# Substitutions in a nanobody against a DUF664 domain-containing protein

## The starting design

The starting design was a 121-residue nanobody (VHH), modelled against a largely helical surface of a DUF664 domain-containing protein from a Gammaproteobacteria bacterium. Nothing was measured: all structures and outcomes here were computed.

Target sequence: MSAPPDDLLDQLLDLVDRLRRESADYLANPGDQQLWYNRGYANGMVLALRHLQQHDRLGDRLPDEPGAVDGHVSMPWGKAYRHGETVGRRETFEITGSKSS

Starting nanobody: QVQLVESGGGLVQAGGSLRLSCAASGFTVDTYATAWYRQAPGKEREWVAAIYGGIGIARYADSVKGRFTISRDNAKNTVYLQMNSLKPEDTAVYYCNVAVPGPDWVEENYWGQGTQVTVSA

Co-folded model of the target and the binder:
């Protein structure tokens, strides 16, 4: 498996940063399902890039706290976050040419 | 209701060009990834290209890299496939596809009806 090109990784990281900046207050906004989806999507990207061993490129971009959304998992916004996380992880693997399984 | 309608197919000589359109409704093309697939007679449907909603990045099957370009027009909610340097091997029905979550955040796949592309030698 070849490493993703540097310019591609830059674009993915720029998207992570934008989504996290725009969703920084997601926990304070439980009615905004799109905001929670976007936050989850960014977290899914981070988790995928960690799996691809891109720790140096990720730098200080840590995954969201493991239990951050546990109290919300049955709510529409919690479901949105989890789905976003699934899609963000999957699409990051697809974009980089890696299998997600 | 999610719908995808392909258009722009036709008969073209090898070396020619066509632009396919996928008009989308029921979702926005800048939020969810849209893909093109094709199916030639007697063959399995194969992935051709995708444009990913967030960053608008495009990915291509090896067989079409450098010849095909996927793009989108967010104002028209439409995805395009520009096909250049066409070969007889590109002859197929071309389909667009999207996976969009419903209100319960369960993902569903949607397909258009397809548009025929025929490339003569």
């Amino acid at each position: 498996m070849s490493a993703p090109p540097d310019d591609l990784l830059d674009q993915l990281l720029d998207l992570v940063d934008r989504l996290r900046r725009e969703s920084a207050d997601y926990l304070a906004n439980p009615g905004d399902q799109q905001l929670w989806y976007n936050r989850g999507y960014a977290n899914g990207m981070v988790l995928a890039l960690r799996h691809l061993q891109q720790h140096d490129r990720l730098g200080d971009r840590l995954p969201d706290e493991p239990g951050a959304v546990d109290g919300h998992v049955s709510m529409p916004w919690g479901k949105a976050y989890r789905h976003g996380e699934t899609v963000g992880r999957r699409e990051t693997f697809e974009i980089t040419g890696s299998k997600s399984s | 209701q999610v719908q995808l309608v392909e258009s722009g197919g036709g008969l073209v000589q090898a070396g020619g060009s066509l632009r396919l359109s996928c008009a989308a409704s029921g979702f926005t093309v800048d939020t969810y990834a849209t893909a093109w697939y094709r199916q030639a007679p007697g063959k399995e449907r194969e992935w051709v290209a995708a444009i990913y909603g967030g960053i608008g990045i495009a990915r291509y099957a090896d067989s079409v890299k450098g010849r095909f370009t996927i793009s989108r027009d967010n104002a028209k909610n439409t995805v395009y496939l520009q096909m250049n340097s066409l070969k007889p091997e590109d002859t197929a029905v071309y389909y667009c596809n999207v996976a969009v979550p419903g209100p319960d955040w369960v993902e569903e796949n949607y397909w258009g009806q397809g548009t025929q592309v025929t490339v003569s030698a």

Numbering runs sequentially along each chain, without an antibody scheme.

In the binder's CDR2, Tyr52 lay against target Glu91, Glu94 and Ile95, and Arg59 hydrogen-bonded to the Ile95 backbone. Binder Ile55 met target Gln11 and Leu15, while Ile57 met target Leu8 and Ile95. In CDR3, Trp105 sat among target Gln33, Tyr37, Lys79, Ala80 and His83. Binder Pro101 and Glu107 also touched that histidine, and Glu107 formed a salt bridge with target Arg90. From CDR1, Tyr32 rested on target Tyr37.

Each mutant was built from and compared with the best design so far, called the reference.

## Arg59Ser

What Arg59Ser did, basically, was leave predicted binding as it was. Arginine's hydrogen bond to the backbone of target Ile95 gave way to one from serine to the backbone of target Glu94, apparently an even trade. The starting design remained the reference.

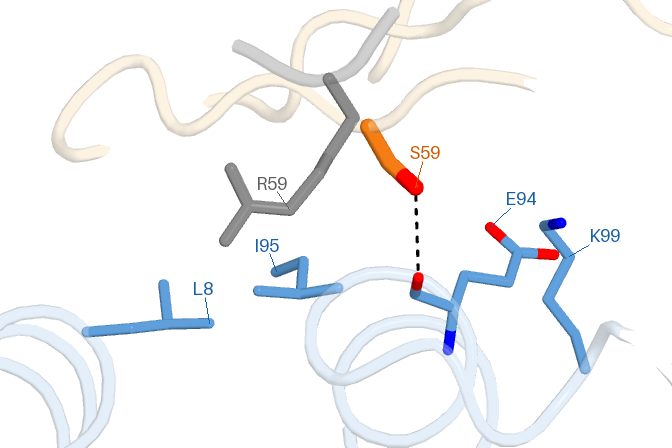
Arg59Ser, with the old side chain gray, the new one orange, and target Leu8, Glu94, Ile95 and Lys99 blue. Throughout, dashed lines are the polar contacts of just the one model drawn; the text follows the consensus of the predictions, so the two can differ.

## Gly54Leu, Arg59His and Pro103Glu

Compared with the reference, Gly54Leu, Arg59His and Pro103Glu together produced tighter predicted binding. Gly54 had only grazed target Leu15 and Arg18, whereas leucine lay against target Tyr41. Binder His59 lost arginine's hydrogen bond, position 103 made no lasting contact before or after, and Ile57 left target Leu8.

New hydrophobic contact at position 54 is a plausible cause, but no substitution was isolated. All three were carried forward.

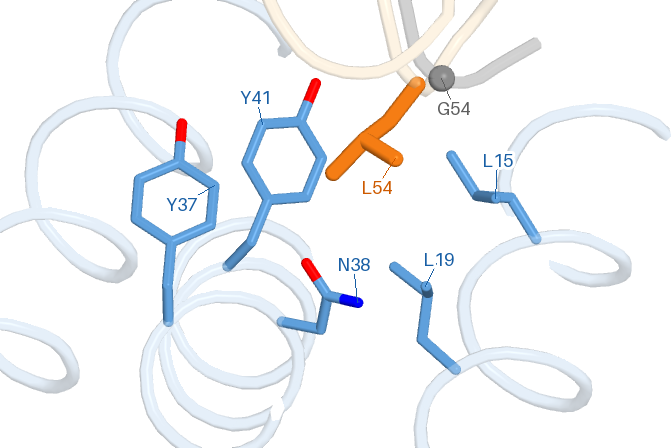
Gly54Leu with target Leu15, Leu19, Tyr37, Asn38 and Tyr41.

## Tyr52Met

Introduced into this binder, Tyr52Met was an improvement for modelled binding. Methionine kept the contacts with target Glu91, Glu94 and Ile95 but gave up the hydrogen bond to Glu94. Meanwhile, the binder's Gly53 backbone bonded to target Glu91, and Leu54 reached target Leu19 and Tyr37. A slimmer, flexible side chain may have let the loop settle closer. This mutant became the reference.

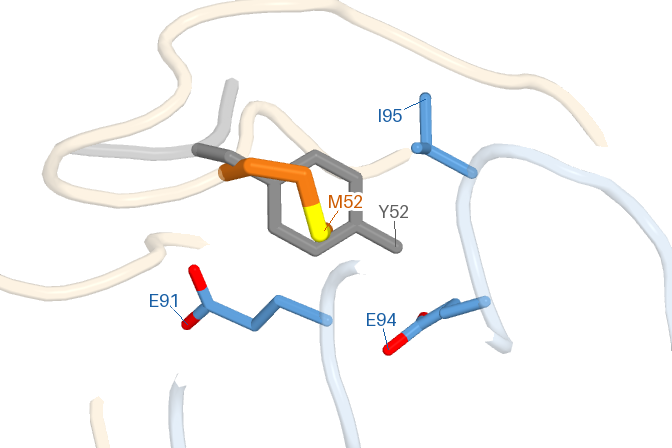
Tyr52Met with target Glu91, Glu94 and Ile95.

## Trp105Val

Trp105Val seemed to diminish predicted affinity sharply. Tryptophan had hydrogen-bonded to target Gln33 and spread across Tyr37, Lys79, Ala80 and His83; valine held on to none of them, presumably for lack of reach. Binder Gly53 also lost its bond to target Glu91, and His59 lost a contact it had by then made with target Glu94. Tryptophan was retained.

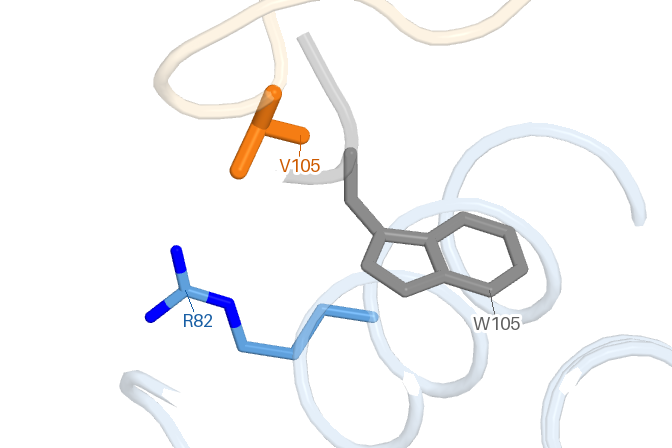
Trp105Val near target Arg82, with the previous binder superimposed on the new pose.

## Ala99Pro

What Ala99Pro did was boost predicted binding. Alanine had no persistent target contact, and proline only brushed target Arg90, so direct contact explains little. Proline restricts the backbone and may have steadied CDR3. In CDR2, the Leu54 backbone gained a hydrogen bond to target Tyr41. The substitution joined the reference.

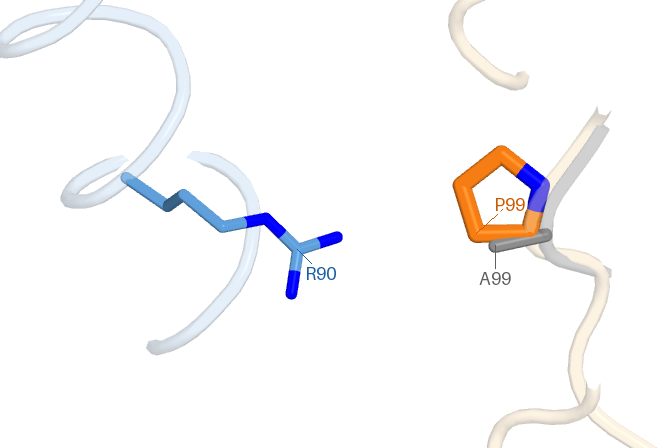
Ala99Pro with target Arg90.

## Gly53Ala

Set against the reference, Gly53Ala produced much looser modelled binding. Alanine kept the backbone hydrogen bond to target Glu91, although binder His59 lost one to target Glu94. The contacts hardly account for so large an effect; perhaps the loop needed glycine's small size or backbone freedom. Glycine stayed.

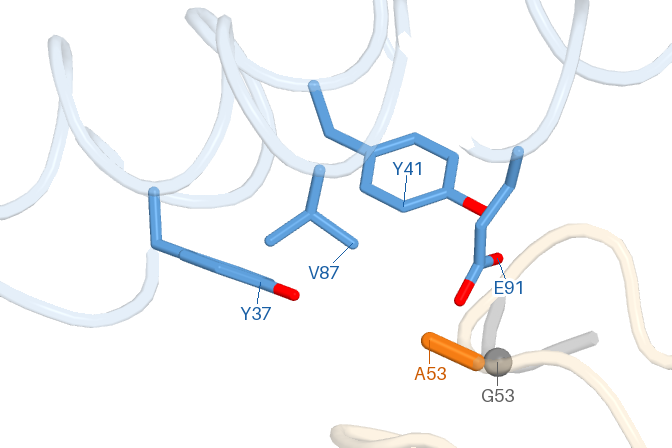
Gly53Ala with target Tyr37, Tyr41, Val87 and Glu91.

## Glu107Asp

In this binder, Glu107Asp was a setback for predicted binding. Aspartate preserved the salt bridge with target Arg90 but no longer touched His83. The nanobody moved, bringing its Thr31 onto target Tyr37 and its Tyr32 onto target Val87, while its Trp105 left target Gln33 and Tyr37. Holding the bridge with a shorter side chain may have pulled CDR3 out of place. Glutamate was kept.

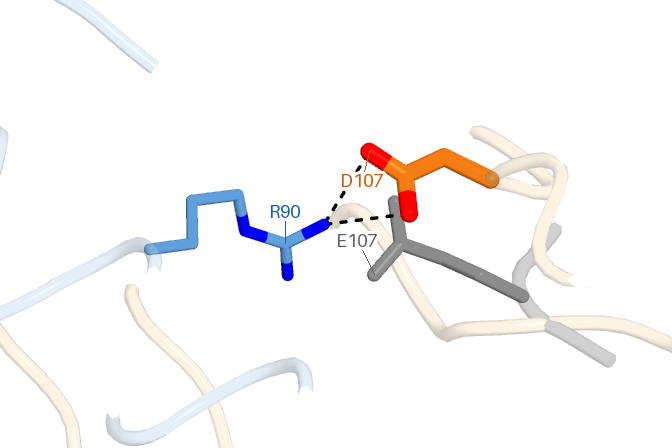
Glu107Asp and target Arg90, with the previous binder superimposed on the new pose.

## Leu54Val

Leu54Val appeared to reduce computed affinity greatly. Leucine had contacted target Leu19, Tyr37, Asn38 and Tyr41. Valine met Leu15, Leu19 and Tyr41 but lacked the backbone bond to Tyr41, and binder His59 parted from target Glu94. Both side chains are hydrophobic, so length and branching probably mattered. The reference was unchanged.

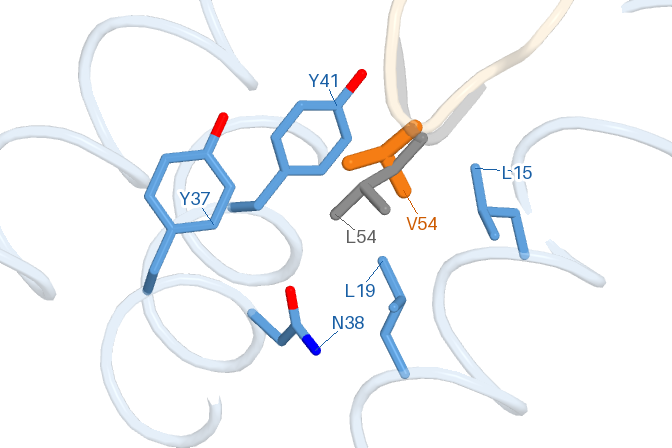
Leu54Val with target Leu15, Leu19, Tyr37, Asn38 and Tyr41.

## Asp104Lys

What Asp104Lys did, basically, was cut predicted binding severely. Aspartate had formed a salt bridge with target Lys79, while lysine found no stable partner, as might be expected when like charges meet. The binder repositioned, its Ala33 gaining target Glu91 and its Trp105 losing target Gln33 and Tyr37. The substitution was dropped.

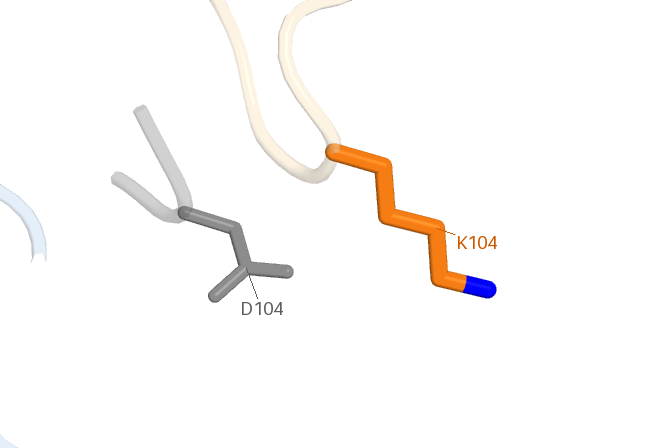
Asp104Lys, with the previous binder superimposed on the new pose and no target residue near enough to draw.

## Ala33Pro, Leu54Phe and Pro101Arg

Relative to the reference, Ala33Pro, Leu54Phe and Pro101Arg produced far looser predicted binding. Pro33 pressed against target Val87 and Glu91, where alanine had only skimmed Glu91. Phe54 kept leucine's neighbours and added target Leu15, but the backbones of binder positions 54 and 55 both lost their bonds to target Tyr41. Arg101 replaced proline's firm contact on target His83 with glancing ones to Gln33 and His83.

The added bulk may have disturbed the fit, though no single substitution can be blamed. None was kept.

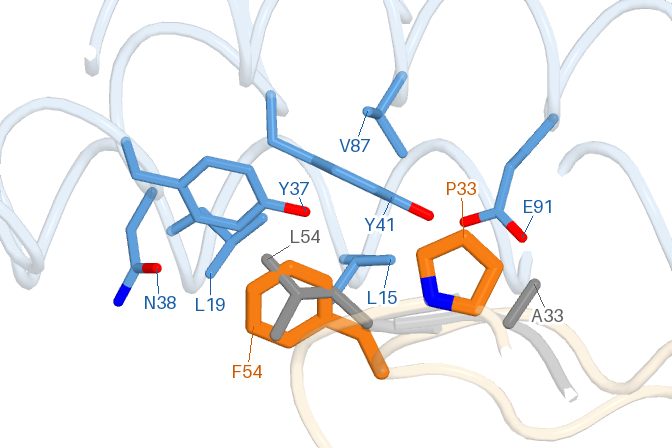
Leu54Phe and Ala33Pro with target Leu15, Leu19, Tyr37, Asn38, Tyr41, Val87 and Glu91.

## Trp105Val with Pro99 present

Introduced into the current reference, Trp105Val was a roughly neutral change for predicted binding. Valine gave up most of tryptophan's contacts but this time rested on target Arg82 and His83. Binder Thr31 engaged target Tyr37, and Tyr32 reached target Val87, possibly compensating.

The only sequence difference from the earlier valine mutant was Ala99Pro, suggesting that the cost of losing tryptophan depended on the surrounding loop. With no gain, the reference kept Trp105.

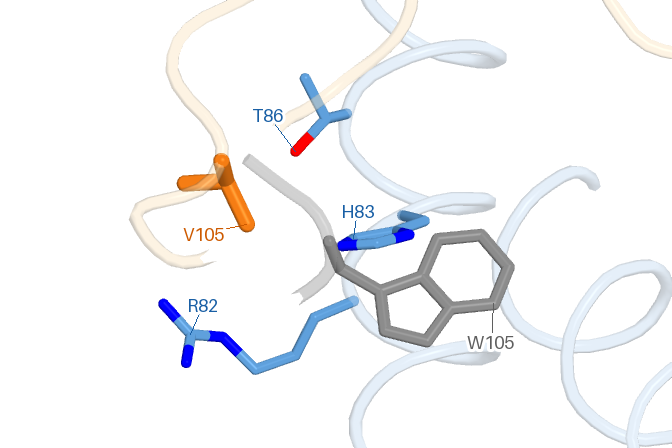
Trp105Val and target Arg82, His83 and Thr86, with the previous binder superimposed on the new pose.

## Thr31Arg, Met52Asp and Gly53Glu

Together, Thr31Arg, Met52Asp and Gly53Glu seemed to diminish predicted affinity drastically. The mutant could not be placed reliably on the target, so its contacts are unknown. In the reference, Thr31 had lightly touched target Gln34 and Tyr37, while Met52 and Gly53 faced the patch around target Glu91 and Glu94. Repulsion from those glutamates is a reasonable guess, but the substitutions were not separated. All were discarded.

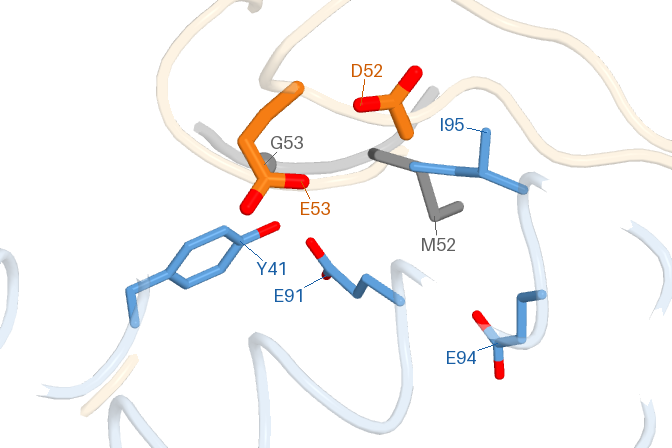
Met52Asp and Gly53Glu with target Tyr41, Glu91, Glu94 and Ile95.

## Ile55Phe

What Ile55Phe did was weaken modelled binding substantially. Isoleucine had nestled among target Leu12, Leu15, Tyr41, Met45 and Glu91, with a backbone bond to Tyr41. Phenylalanine touched only Leu15, Leu19 and Tyr41. The binder also changed position, and its Tyr32 and Leu54 left target Tyr37. The rigid ring probably fitted this pocket poorly, and isoleucine remained.

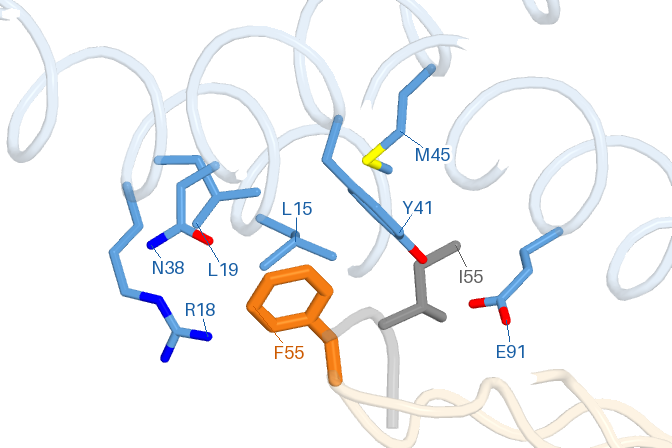
Ile55Phe with target Leu15, Arg18, Leu19, Asn38, Tyr41, Met45 and Glu91.

## Met52Lys

Compared with the reference, Met52Lys produced much weaker predicted binding. Lysine stayed against target Glu91 and formed a salt bridge with Glu94, but lost methionine's contact with Ile95. Binder His59 let go of target Glu94, and Leu54 lost its bond to target Tyr41. The new charge pair apparently did not repay what it displaced. Methionine was retained.

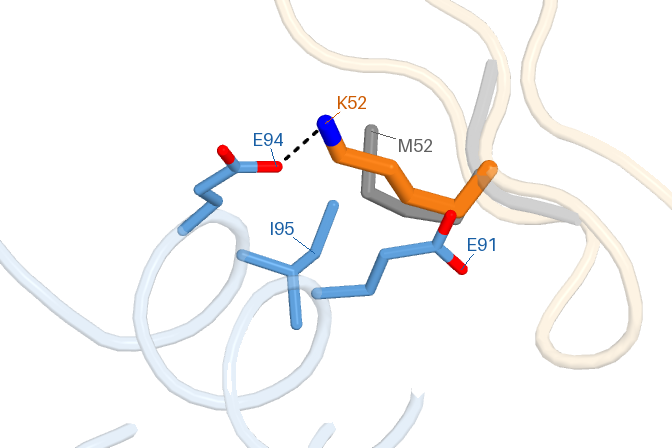
Met52Lys with target Glu91, Glu94 and Ile95.

## Met52Tyr, His59Arg and Asn109Ser

Introduced together, Met52Tyr, His59Arg and Asn109Ser were a setback for computed binding. Tyr52 regained its hydrogen bond to target Glu94. Arg59, like histidine, lay against target Glu94 and Ile95, but bonded to the Glu94 backbone. Binder position 109 had no regular partner in either form.

Binder Gly53 lost its bond to target Glu91, and Leu54 lost target Leu19 and Tyr37. This reversed the gains seen with Tyr52Met, which points to the tyrosine without proving it responsible. The reference stood.

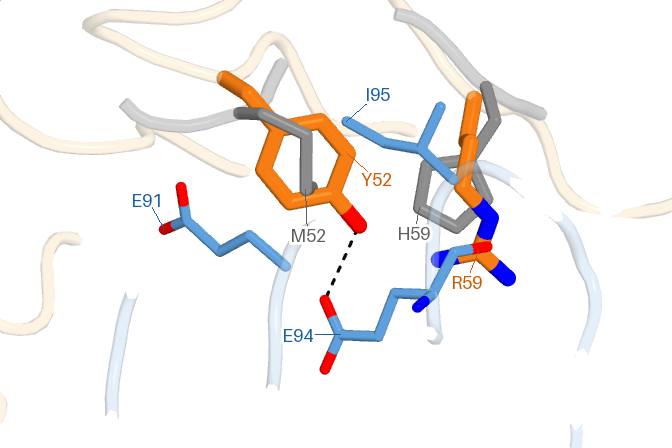
Met52Tyr and His59Arg with target Glu91, Glu94 and Ile95.

## His59Gly

His59Gly seemed to lower predicted affinity steeply. Histidine had hydrogen-bonded to target Glu94 and leaned on Ile95, whereas glycine made only faint contact with target Leu8 and Ile95. The nanobody settled differently, its Met52 leaving target Glu94 and its Tyr32 and Leu54 leaving target Tyr37. Histidine may have anchored this edge of the interface, and it was kept.

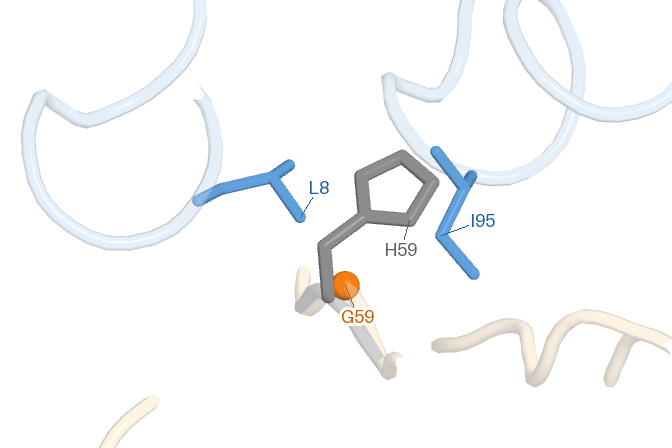
His59Gly and target Leu8 and Ile95, with the previous binder superimposed on the new pose.

## The final design

The best design carried Tyr52Met, Gly54Leu, Arg59His, Ala99Pro and Pro103Glu. It was predicted to bind far better than the start, with a confidently modelled interface.

Final sequence: QVQLVESGGGLVQAGGSLRLSCAASGFTVDTYATAWYRQAPGKEREWVAAIMGLIGIAHYADSVKGRFTISRDNAKNTVYLQMNSLKPEDTAVYYCNVPVPGEDWVEENYWGQGTQVTVSA

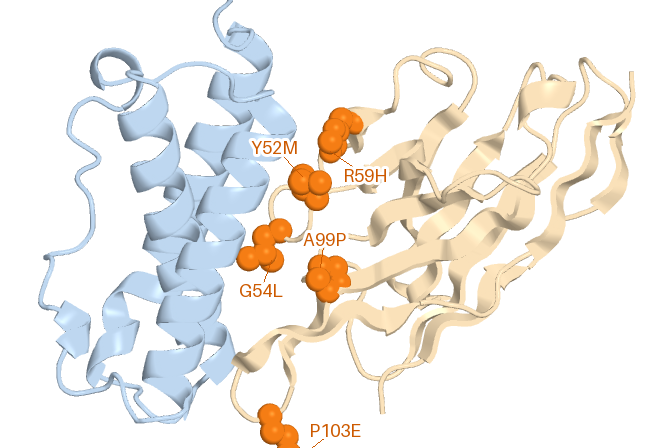
The final complex, with the target pale blue, the binder pale orange and side chains that differ from the start as orange spheres.

## What this target wants from a binder

The predictions favored a closely fitted, largely hydrophobic CDR2. Binder position 52 did best with flexible, uncharged methionine against target Glu91, Glu94 and Ile95, followed by glycine at 53. Leucine at 54 and isoleucine at 55 suited the nonpolar surface around target Tyr41 while their backbones bonded to it. At 59, the models favored a side chain able to hydrogen-bond near target Glu94, here histidine.

In CDR3, they favored proline at 99, aspartate at 104 facing target Lys79, and the full length of glutamate at 107 facing target Arg90. Binder Trp105 supplied broad contact, although valine did about as well once Pro99 was present.

The predictions argued against lysine at binder positions 52 or 104, alanine at 53, shorter side chains at 54 or 107, phenylalanine at 55 and glycine at 59. Acidic residues at 52 and 53 and phenylalanine at 54 also looked unfavorable, though they were tried only alongside other substitutions.